Scientist: The target is a bacterial DNA-binding transcriptional regulator of the ArsR family: MSLTHVFKALGDDTRRQILKLLRARDLTAGEIAAHFAVSWPTISHHLNVLKQAQLVQDYRRGQNIYYTLNTTVFQEVVAWAMDFAAGAVNVERPATGNGEKGSERSERPWQRTPQVKPTTFPGEV

The starting design is a nanobody: QLQLVESGGGLVQAGGSMRLSCAASRNIINILMGWHRQAPGKQRELVAKILREIIVYADSVKGRFTISRDNTKNTVYLQMNSLKVEDTAVYYCAALGNEDNRDYWGQGTQVTVSS

Folding the sequences together gives this model.
Amino acid sequence: MSLTHVFKALGDDTRRQILKLLRARDLTAGEIAAHFAVSWPTISHHLNVLKQAQLVQDYRRGQNIYYTLNTTVFQEVVAWAMDFAAGAVNVERPATGNGEKGSERSERPWQRTPQVKPTTFPGEV
Amino acid sequence: QLQLVESGGGLVQAGGSMRLSCAASRNIINILMGWHRQAPGKQRELVAKILREIIVYADSVKGRFTISRDNTKNTVYLQMNSLKVEDTAVYYCAALGNEDNRDYWGQGTQVTVSS
Repeated sequence: MSLTHVFKALGDDTRRQILKLLRARDLTAGEIAAHFAVSWPTISHHLNVLKQAQLVQDYRRGQNIYYTLNTTVFQEVVAWAMDFAAGAVNVERPATGNGEKGSERSERPWQRTPQVKPTTFPGEV
Repeated sequence: QLQLVESGGGLVQAGGSMRLSCAASRNIINILMGWHRQAPGKQRELVAKILREIIVYADSVKGRFTISRDNTKNTVYLQMNSLKVEDTAVYYCAALGNEDNRDYWGQGTQVTVSS
């Protein structure tokens, strides 16, 4: 998951409205496009940008292809934002053990996190 | 896989009316159907689209153009009234396929509005 792709995808009003439509239910590309007074290629482009950002996924049901929200990516963005802001209220976030690299068997319970992103967020600033 | 054939274009005087038809090779009842147009030197733009009860028009044609369909004939229509010289363009029937998320386009029909 690329945070740059996610923020770029969220920076467009049409793409945010597409995401709002998908909150109610999964939709075909035609059902999505029906709500906008723009050309087909414009909507197809928006859907591709959302897919590349992994904010939506497509899948087949019956003979139709539907788009659905990928809530995992949204949870990651929320976690990033909360972690960025958490410094003002962070009194319970345990320091990560510096020598603990050899054993990261598991996800962290919240009481034991820092919810150190195991992965895709850039760790090097 | 989905073929679209437009008809009904031609030459018309400003203020006149014209109806375009688009015959589809398959059932279109749940398919987004619509019309786009491209004037010389300009980008292709949406004119009107229809999916079930949802109908959307470009601002430039609202009140003058009406999109409709006959699902028993797999045909979409564009009734164009009060035509203006700036409506001169090649008009394309289009569909957005549910089975493959692909755009399907007709070959286009020329509409020429003379002053």

How does it sit, numbering each chain sequentially rather than by an antibody scheme?

Colleague: Binder L32 in CDR1 and L51 in CDR2 cover the target helix around A34, while binder K49 hydrogen-bonds to the backbone where that helix ends. Several side chains surround target W40, and CDR3 runs along the target strand carrying I65. These structures and all the effects on binding are computed, not measured.

Scientist: Binder D103, in CDR3, rests against target W40. What does D103E do?

Colleague: It ranks higher and becomes the working design. The glutamate keeps target W40, adds P41 and hydrogen-bonds to S44. Its extra methylene probably gives the same charge a more useful reach.

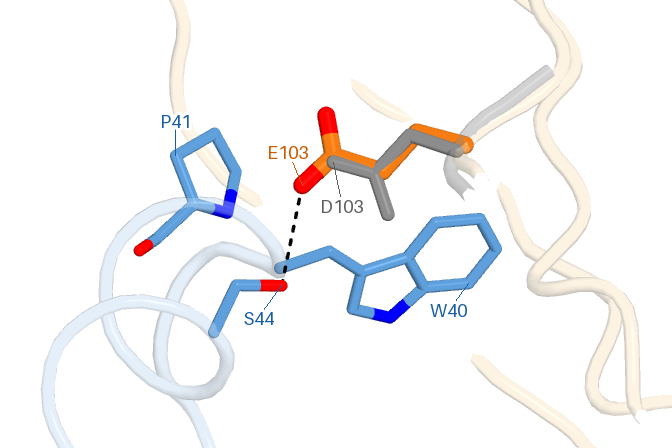
D103E beside target W40, P41 and S44, with the old side chain gray, the new one orange and target residues blue. Each close-up shows one of several predicted models, with close polar atoms joined by dashes; the text goes by what most predictions agree on, which may be fewer bonds.

Scientist: In CDR3, N98 touches target T28 and N64 and shares a backbone hydrogen bond with I65. What about N98D?

Colleague: That variant ranks lower. The backbone bond survives, but the target T28 contact goes, as does binder N101's hydrogen bond to target Y67. Aspartate has nearly the same shape, so its charge may be the difficulty.

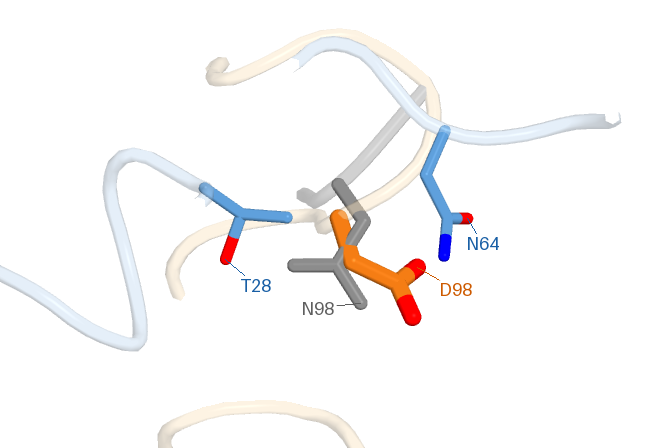
N98D beside target T28 and N64.

Scientist: N101, also in CDR3, lies against target I65 and bonds to Y67. How does N101F fare?

Colleague: It ranks far lower. The ring touches target A29, L47 and Y67 but cannot make the hydrogen bond, and binder K49 and E99 each lose one too. Its bulk may displace the surrounding interface.

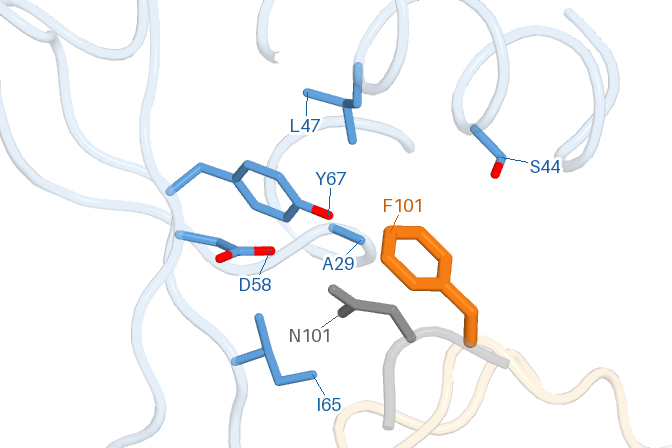
N101F among target residues including A29, L47, I65 and Y67.

Scientist: In CDR2, R52 forms a salt bridge with target E31, and I54 touches target A34. Suppose R52Y and I54K accompany N98D, beside target T28 and N64?

Colleague: Together they rank lower. Y52 only grazes target E31, K54 touches target A34 and H35, and D98 again loses target T28. N98D is unfavorable alone, so this says little about the other mutations.

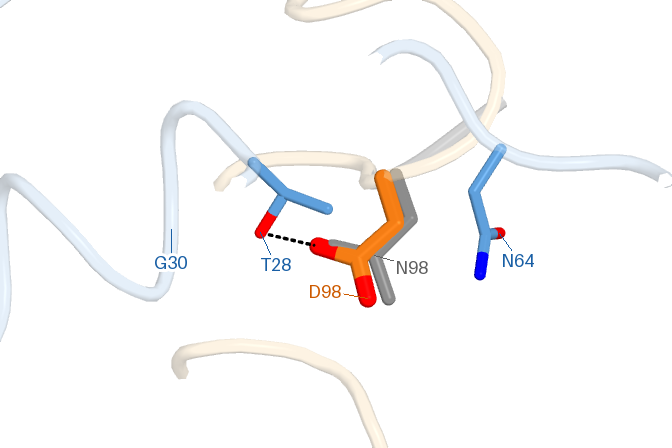
N98D in the combined variant, with target T28, G30 and N64.

Scientist: And a positive charge beside target T28 and N64, with N98R?

Colleague: This ranks lower as well. Arginine hydrogen-bonds to target N64 and forms a salt bridge with E31, but binder R52 loses its own bridge. The target T28 contact and Y67 hydrogen bond also go, so the new interactions seem to be a poor trade.

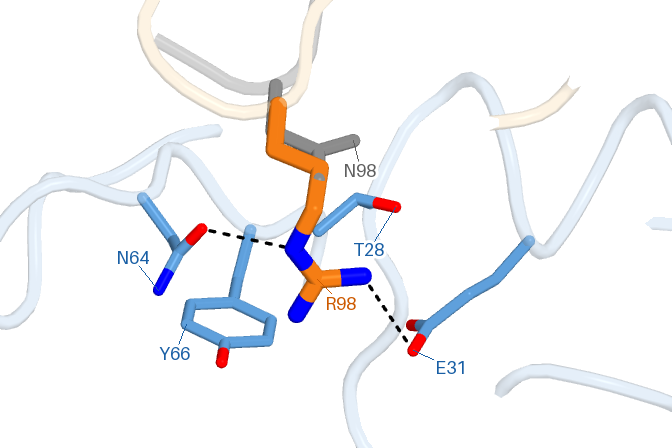
N98R with target T28, E31, N64 and Y66.

Scientist: V56 in CDR2 touches target A37. What comes of V56I?

Colleague: The ranking is essentially unchanged, and the working design keeps valine. Isoleucine additionally reaches target H35 and F36, but that extra contact apparently adds little.

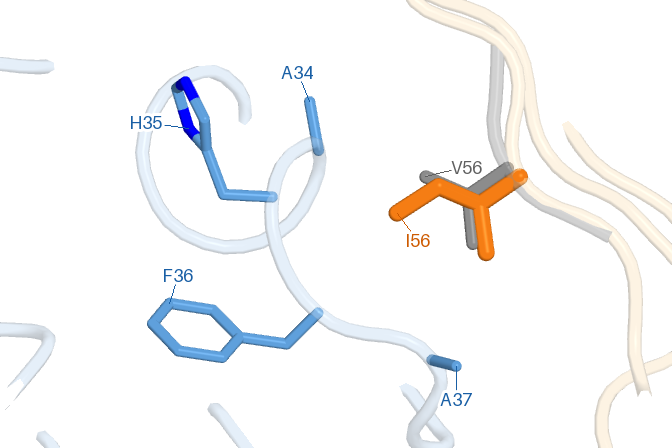
V56I with target A34, H35, F36 and A37.

Scientist: Binder L51 covers target E31 and A34, L96 in CDR3 meets target A29 and G30, and N98 adjoins target T28 and N64. What about L51N, L96Q and N98R together?

Colleague: The combination ranks lower. N51 has no stable contact, Q96 touches target G30 and W40, and R98 again takes target E31 from binder R52. Making both leucines polar may sacrifice hydrophobic packing, though N98R alone already lowers the ranking.

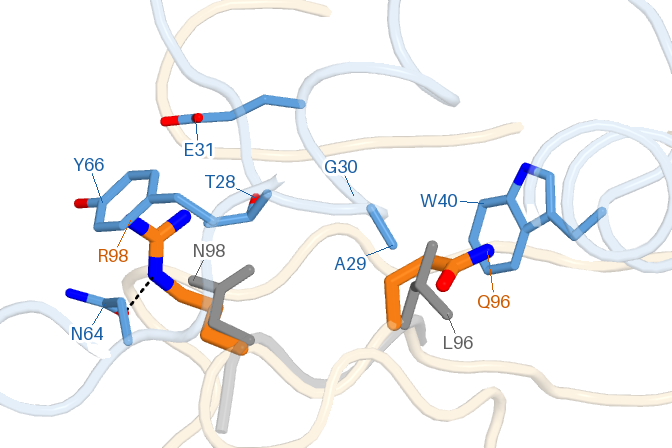
N98R and L96Q near target G30, E31, W40 and N64.

Scientist: E99 in CDR3 makes a backbone hydrogen bond to target R60 and touches Q63. How does E99I do?

Colleague: It ranks far lower, with no reliable placement on the target. A branched, hydrophobic residue might disturb this loop, but there are no dependable contacts to confirm that.

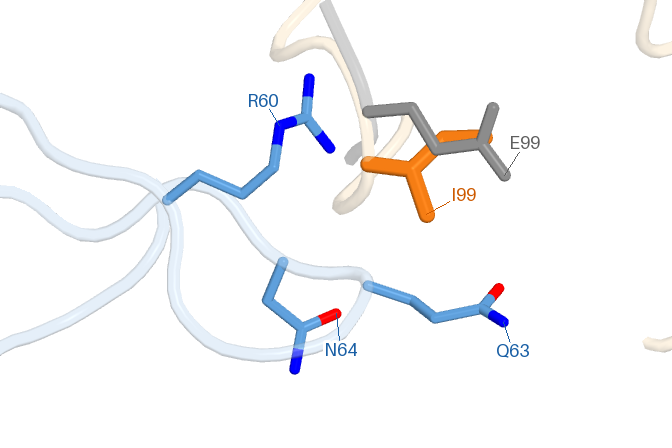
E99I with target R60, Q63 and N64.

Scientist: K49 in CDR2 bonds to the backbone of target A33, F36 and V38. In CDR3, A95 grazes target W40, and E103 contacts target W40, P41 and S44. What of K49V, A95I and E103F?

Colleague: That set ranks lower. V49 touches target W40, I95 still only grazes it, and F103 keeps its neighbors without the hydrogen bond to target S44. Losing that bond and the lysine's bonds is a plausible cause, though the effects cannot be separated.

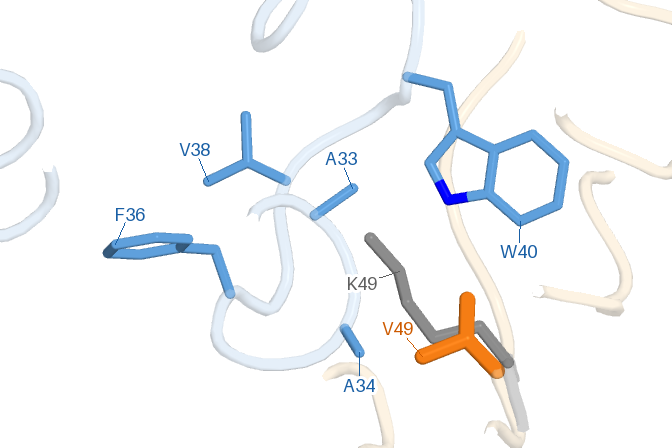
K49V with target A33, A34, F36, V38 and W40.

Scientist: Binder L32 sits against target G30, A33, A34 and W40. What happens with L32W?

Colleague: The variant ranks far lower, and its binding position is uncertain. Small glycine and alanine residues let the target helix approach closely, probably leaving too little room for tryptophan.

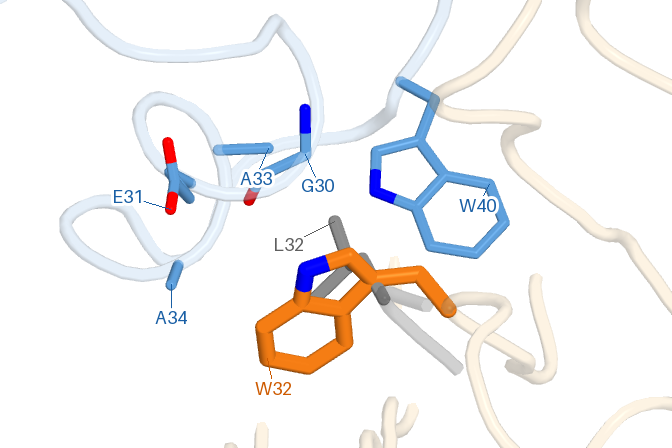
L32W with target G30, E31, A33, A34 and W40.

Scientist: Binder L32, A95 and E103 all border target W40. How about L32Q, A95I and E103W?

Colleague: They rank far lower, without a convincing arrangement of the complex. Glutamine may be too polar for the leucine's site, or the larger residues may crowd target W40. No single mutation can be blamed.

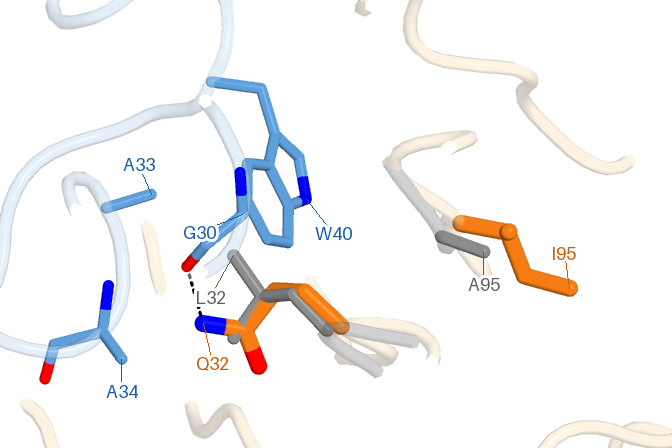
L32Q and A95I with target G30, A33, A34 and W40.

Scientist: What does L51Y do where the leucine covers target E31 and A34?

Colleague: It ranks lower. Tyrosine keeps both contacts and hydrogen-bonds to target E31. However, binder R52 loses its salt bridge, K49 its bond to target V38, and I54 its contact with target A34, suggesting that the ring unsettles its CDR2 neighbors.

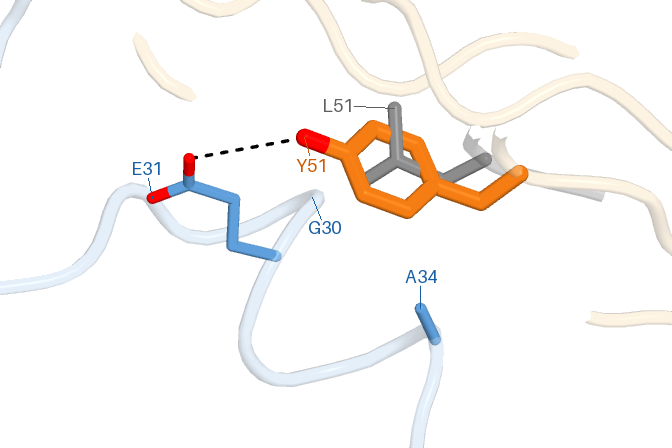
L51Y with target G30, E31 and A34.

Scientist: Consider K49Y, A95Q and E99L. The original residues respectively bond to the target's helix end, graze its W40 and bond to its R60.

Colleague: This variant ranks far lower and cannot be placed with confidence. It removes charges at positions 49 and 99, either of which might matter, but no reliable contacts show the cause.

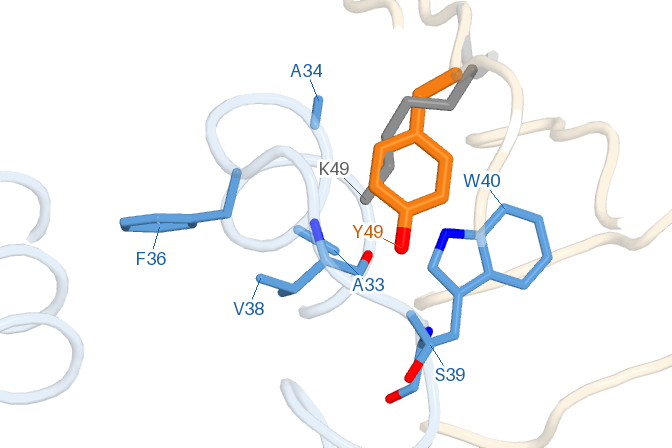
K49Y laid onto the earlier design's pose, near target A33, F36, V38 and W40.

Scientist: And R52G, L96S and N98E? Those positions touch target E31, target A29 and G30, and target T28 and N64, respectively.

Colleague: The result ranks lower. G52 makes no lasting contact, and S96 touches target W40 instead. E98 keeps the asparagine's contacts and adds a hydrogen bond to target T28, so the cost could lie in its charge or in the shortened side chains elsewhere.

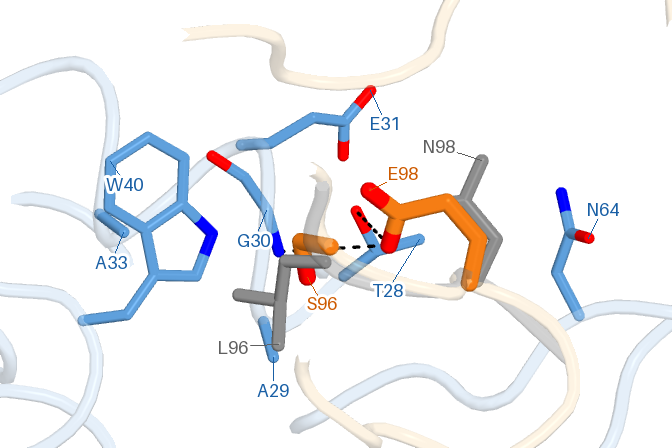
N98E and L96S near target T28, A29, G30, W40 and N64.

Scientist: What about N98I alone, where asparagine touches target T28 and N64 and pairs with the I65 backbone?

Colleague: It ranks far lower, and no trustworthy binding geometry emerges. Given the other substitutions here, I infer that this site prefers a compact, neutral, polar side chain.

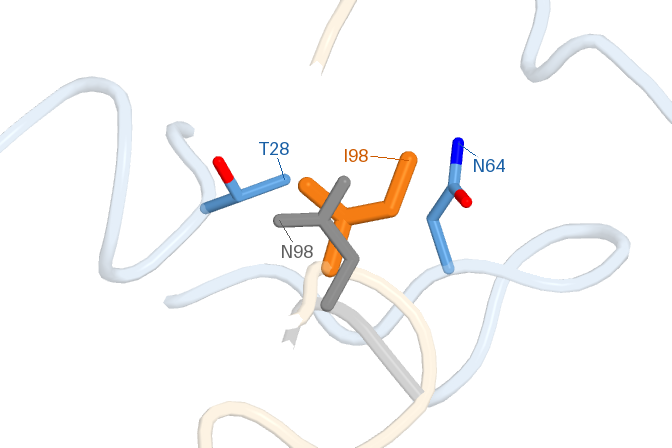
N98I with target T28 and N64.

Scientist: How does K49I fare alone, replacing the lysine bonded to target A33, F36 and V38?

Colleague: It ranks lower. Isoleucine touches target A34 and W40 but cannot supply those hydrogen bonds. A helix's C-terminal end exposes carbonyl oxygens, which probably suit lysine's positive tip better than a hydrocarbon.

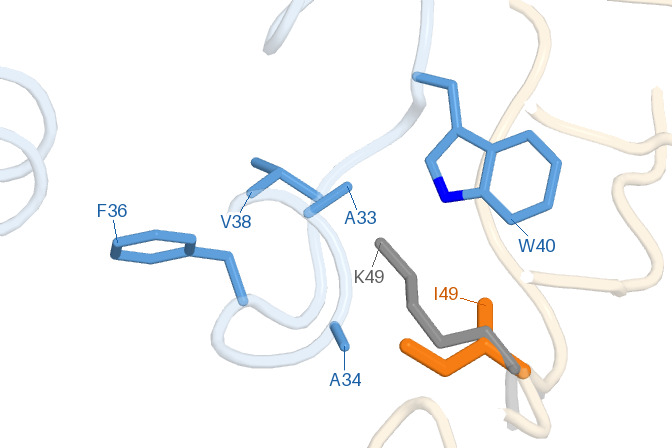
K49I with target A33, A34, F36, V38 and W40.

Scientist: And L32F, at the leucine contacting target G30, A33, A34 and W40?

Colleague: Phenylalanine ranks far lower, leaving the binder's placement unresolved. As with tryptophan, a rigid aromatic ring probably fits poorly so close to the helix. The working design still carries only D103E.

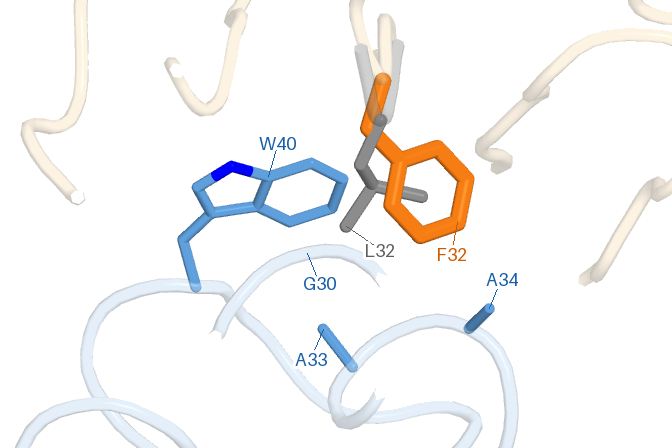
L32F with target G30, A33, A34 and W40.

Scientist: G34 in CDR1 skims target W40, A94 in CDR3 rests against it, and binder R52 pairs with target E31. What do G34W, R52Y and A94F do?

Colleague: They rank far higher and enter the working design. W34 lies against target W40, Y52 touches and hydrogen-bonds to target E31, and F94 has no persistent target contact. Binder N101 now meets target W40, while binder L32 and H36 lose it. The new tryptophan may fill space that glycine leaves empty, but no variant isolates any of these mutations.

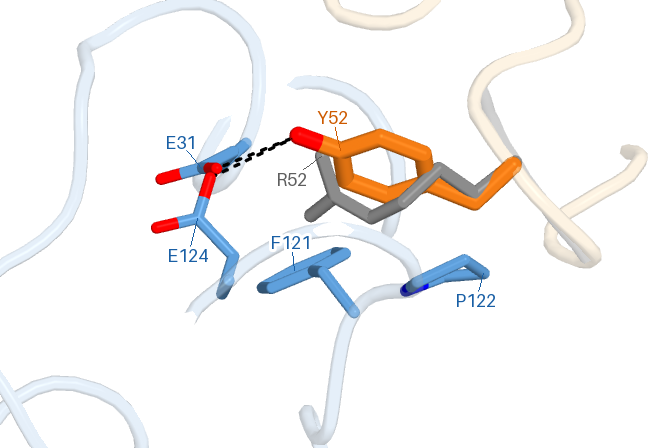
R52Y, with the preceding binder laid onto the variant's pose, near target E31, F121, P122 and E124.

Scientist: Where does that leave the design?

Colleague: This is the best overall, carrying G34W, R52Y, A94F and D103E. It ranks far higher than the start and has a confidently predicted interface. Its sequence is: QLQLVESGGGLVQAGGSMRLSCAASRNIINILMWWHRQAPGKQRELVAKILYEIIVYADSVKGRFTISRDNTKNTVYLQMNSLKVEDTAVYYCFALGNEDNREYWGQGTQVTVSS

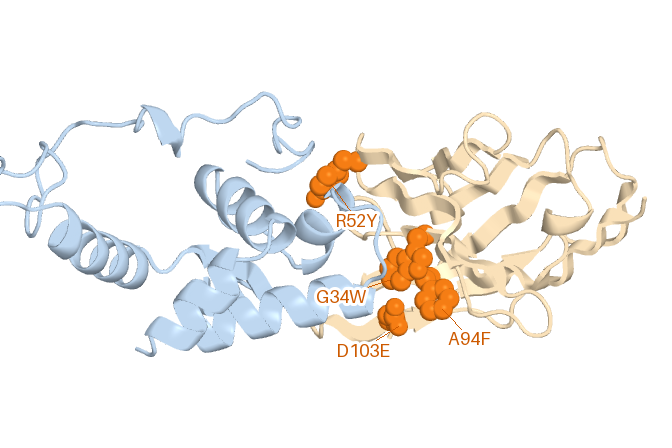
The whole final complex, with the target pale blue, the binder pale orange and side chains that differ from the start as orange spheres.

Scientist: So what does this target want from a binder?

Colleague: The predictions favor leucines at binder positions 32, 51 and 96 against the target helix spanning A29 to A34, and lysine at 49 for the backbone at its end. Along the target strands, they favor polar CDR3 residues: N98, E99 and N101. Near target W40, they prefer glutamate to aspartate at binder 103, although its bond to target S44 is absent from the final complex. Binder W34, Y52 and F94 are favored as a set, bringing aromatic contacts to target W40 and E31.

The predictions disfavor aromatic rings at binder 32, 51 and 101, hydrophobic replacements at 49, 98 and 99, and either charge at 98. An added contact tends not to help when it costs the hydrogen bonds around it.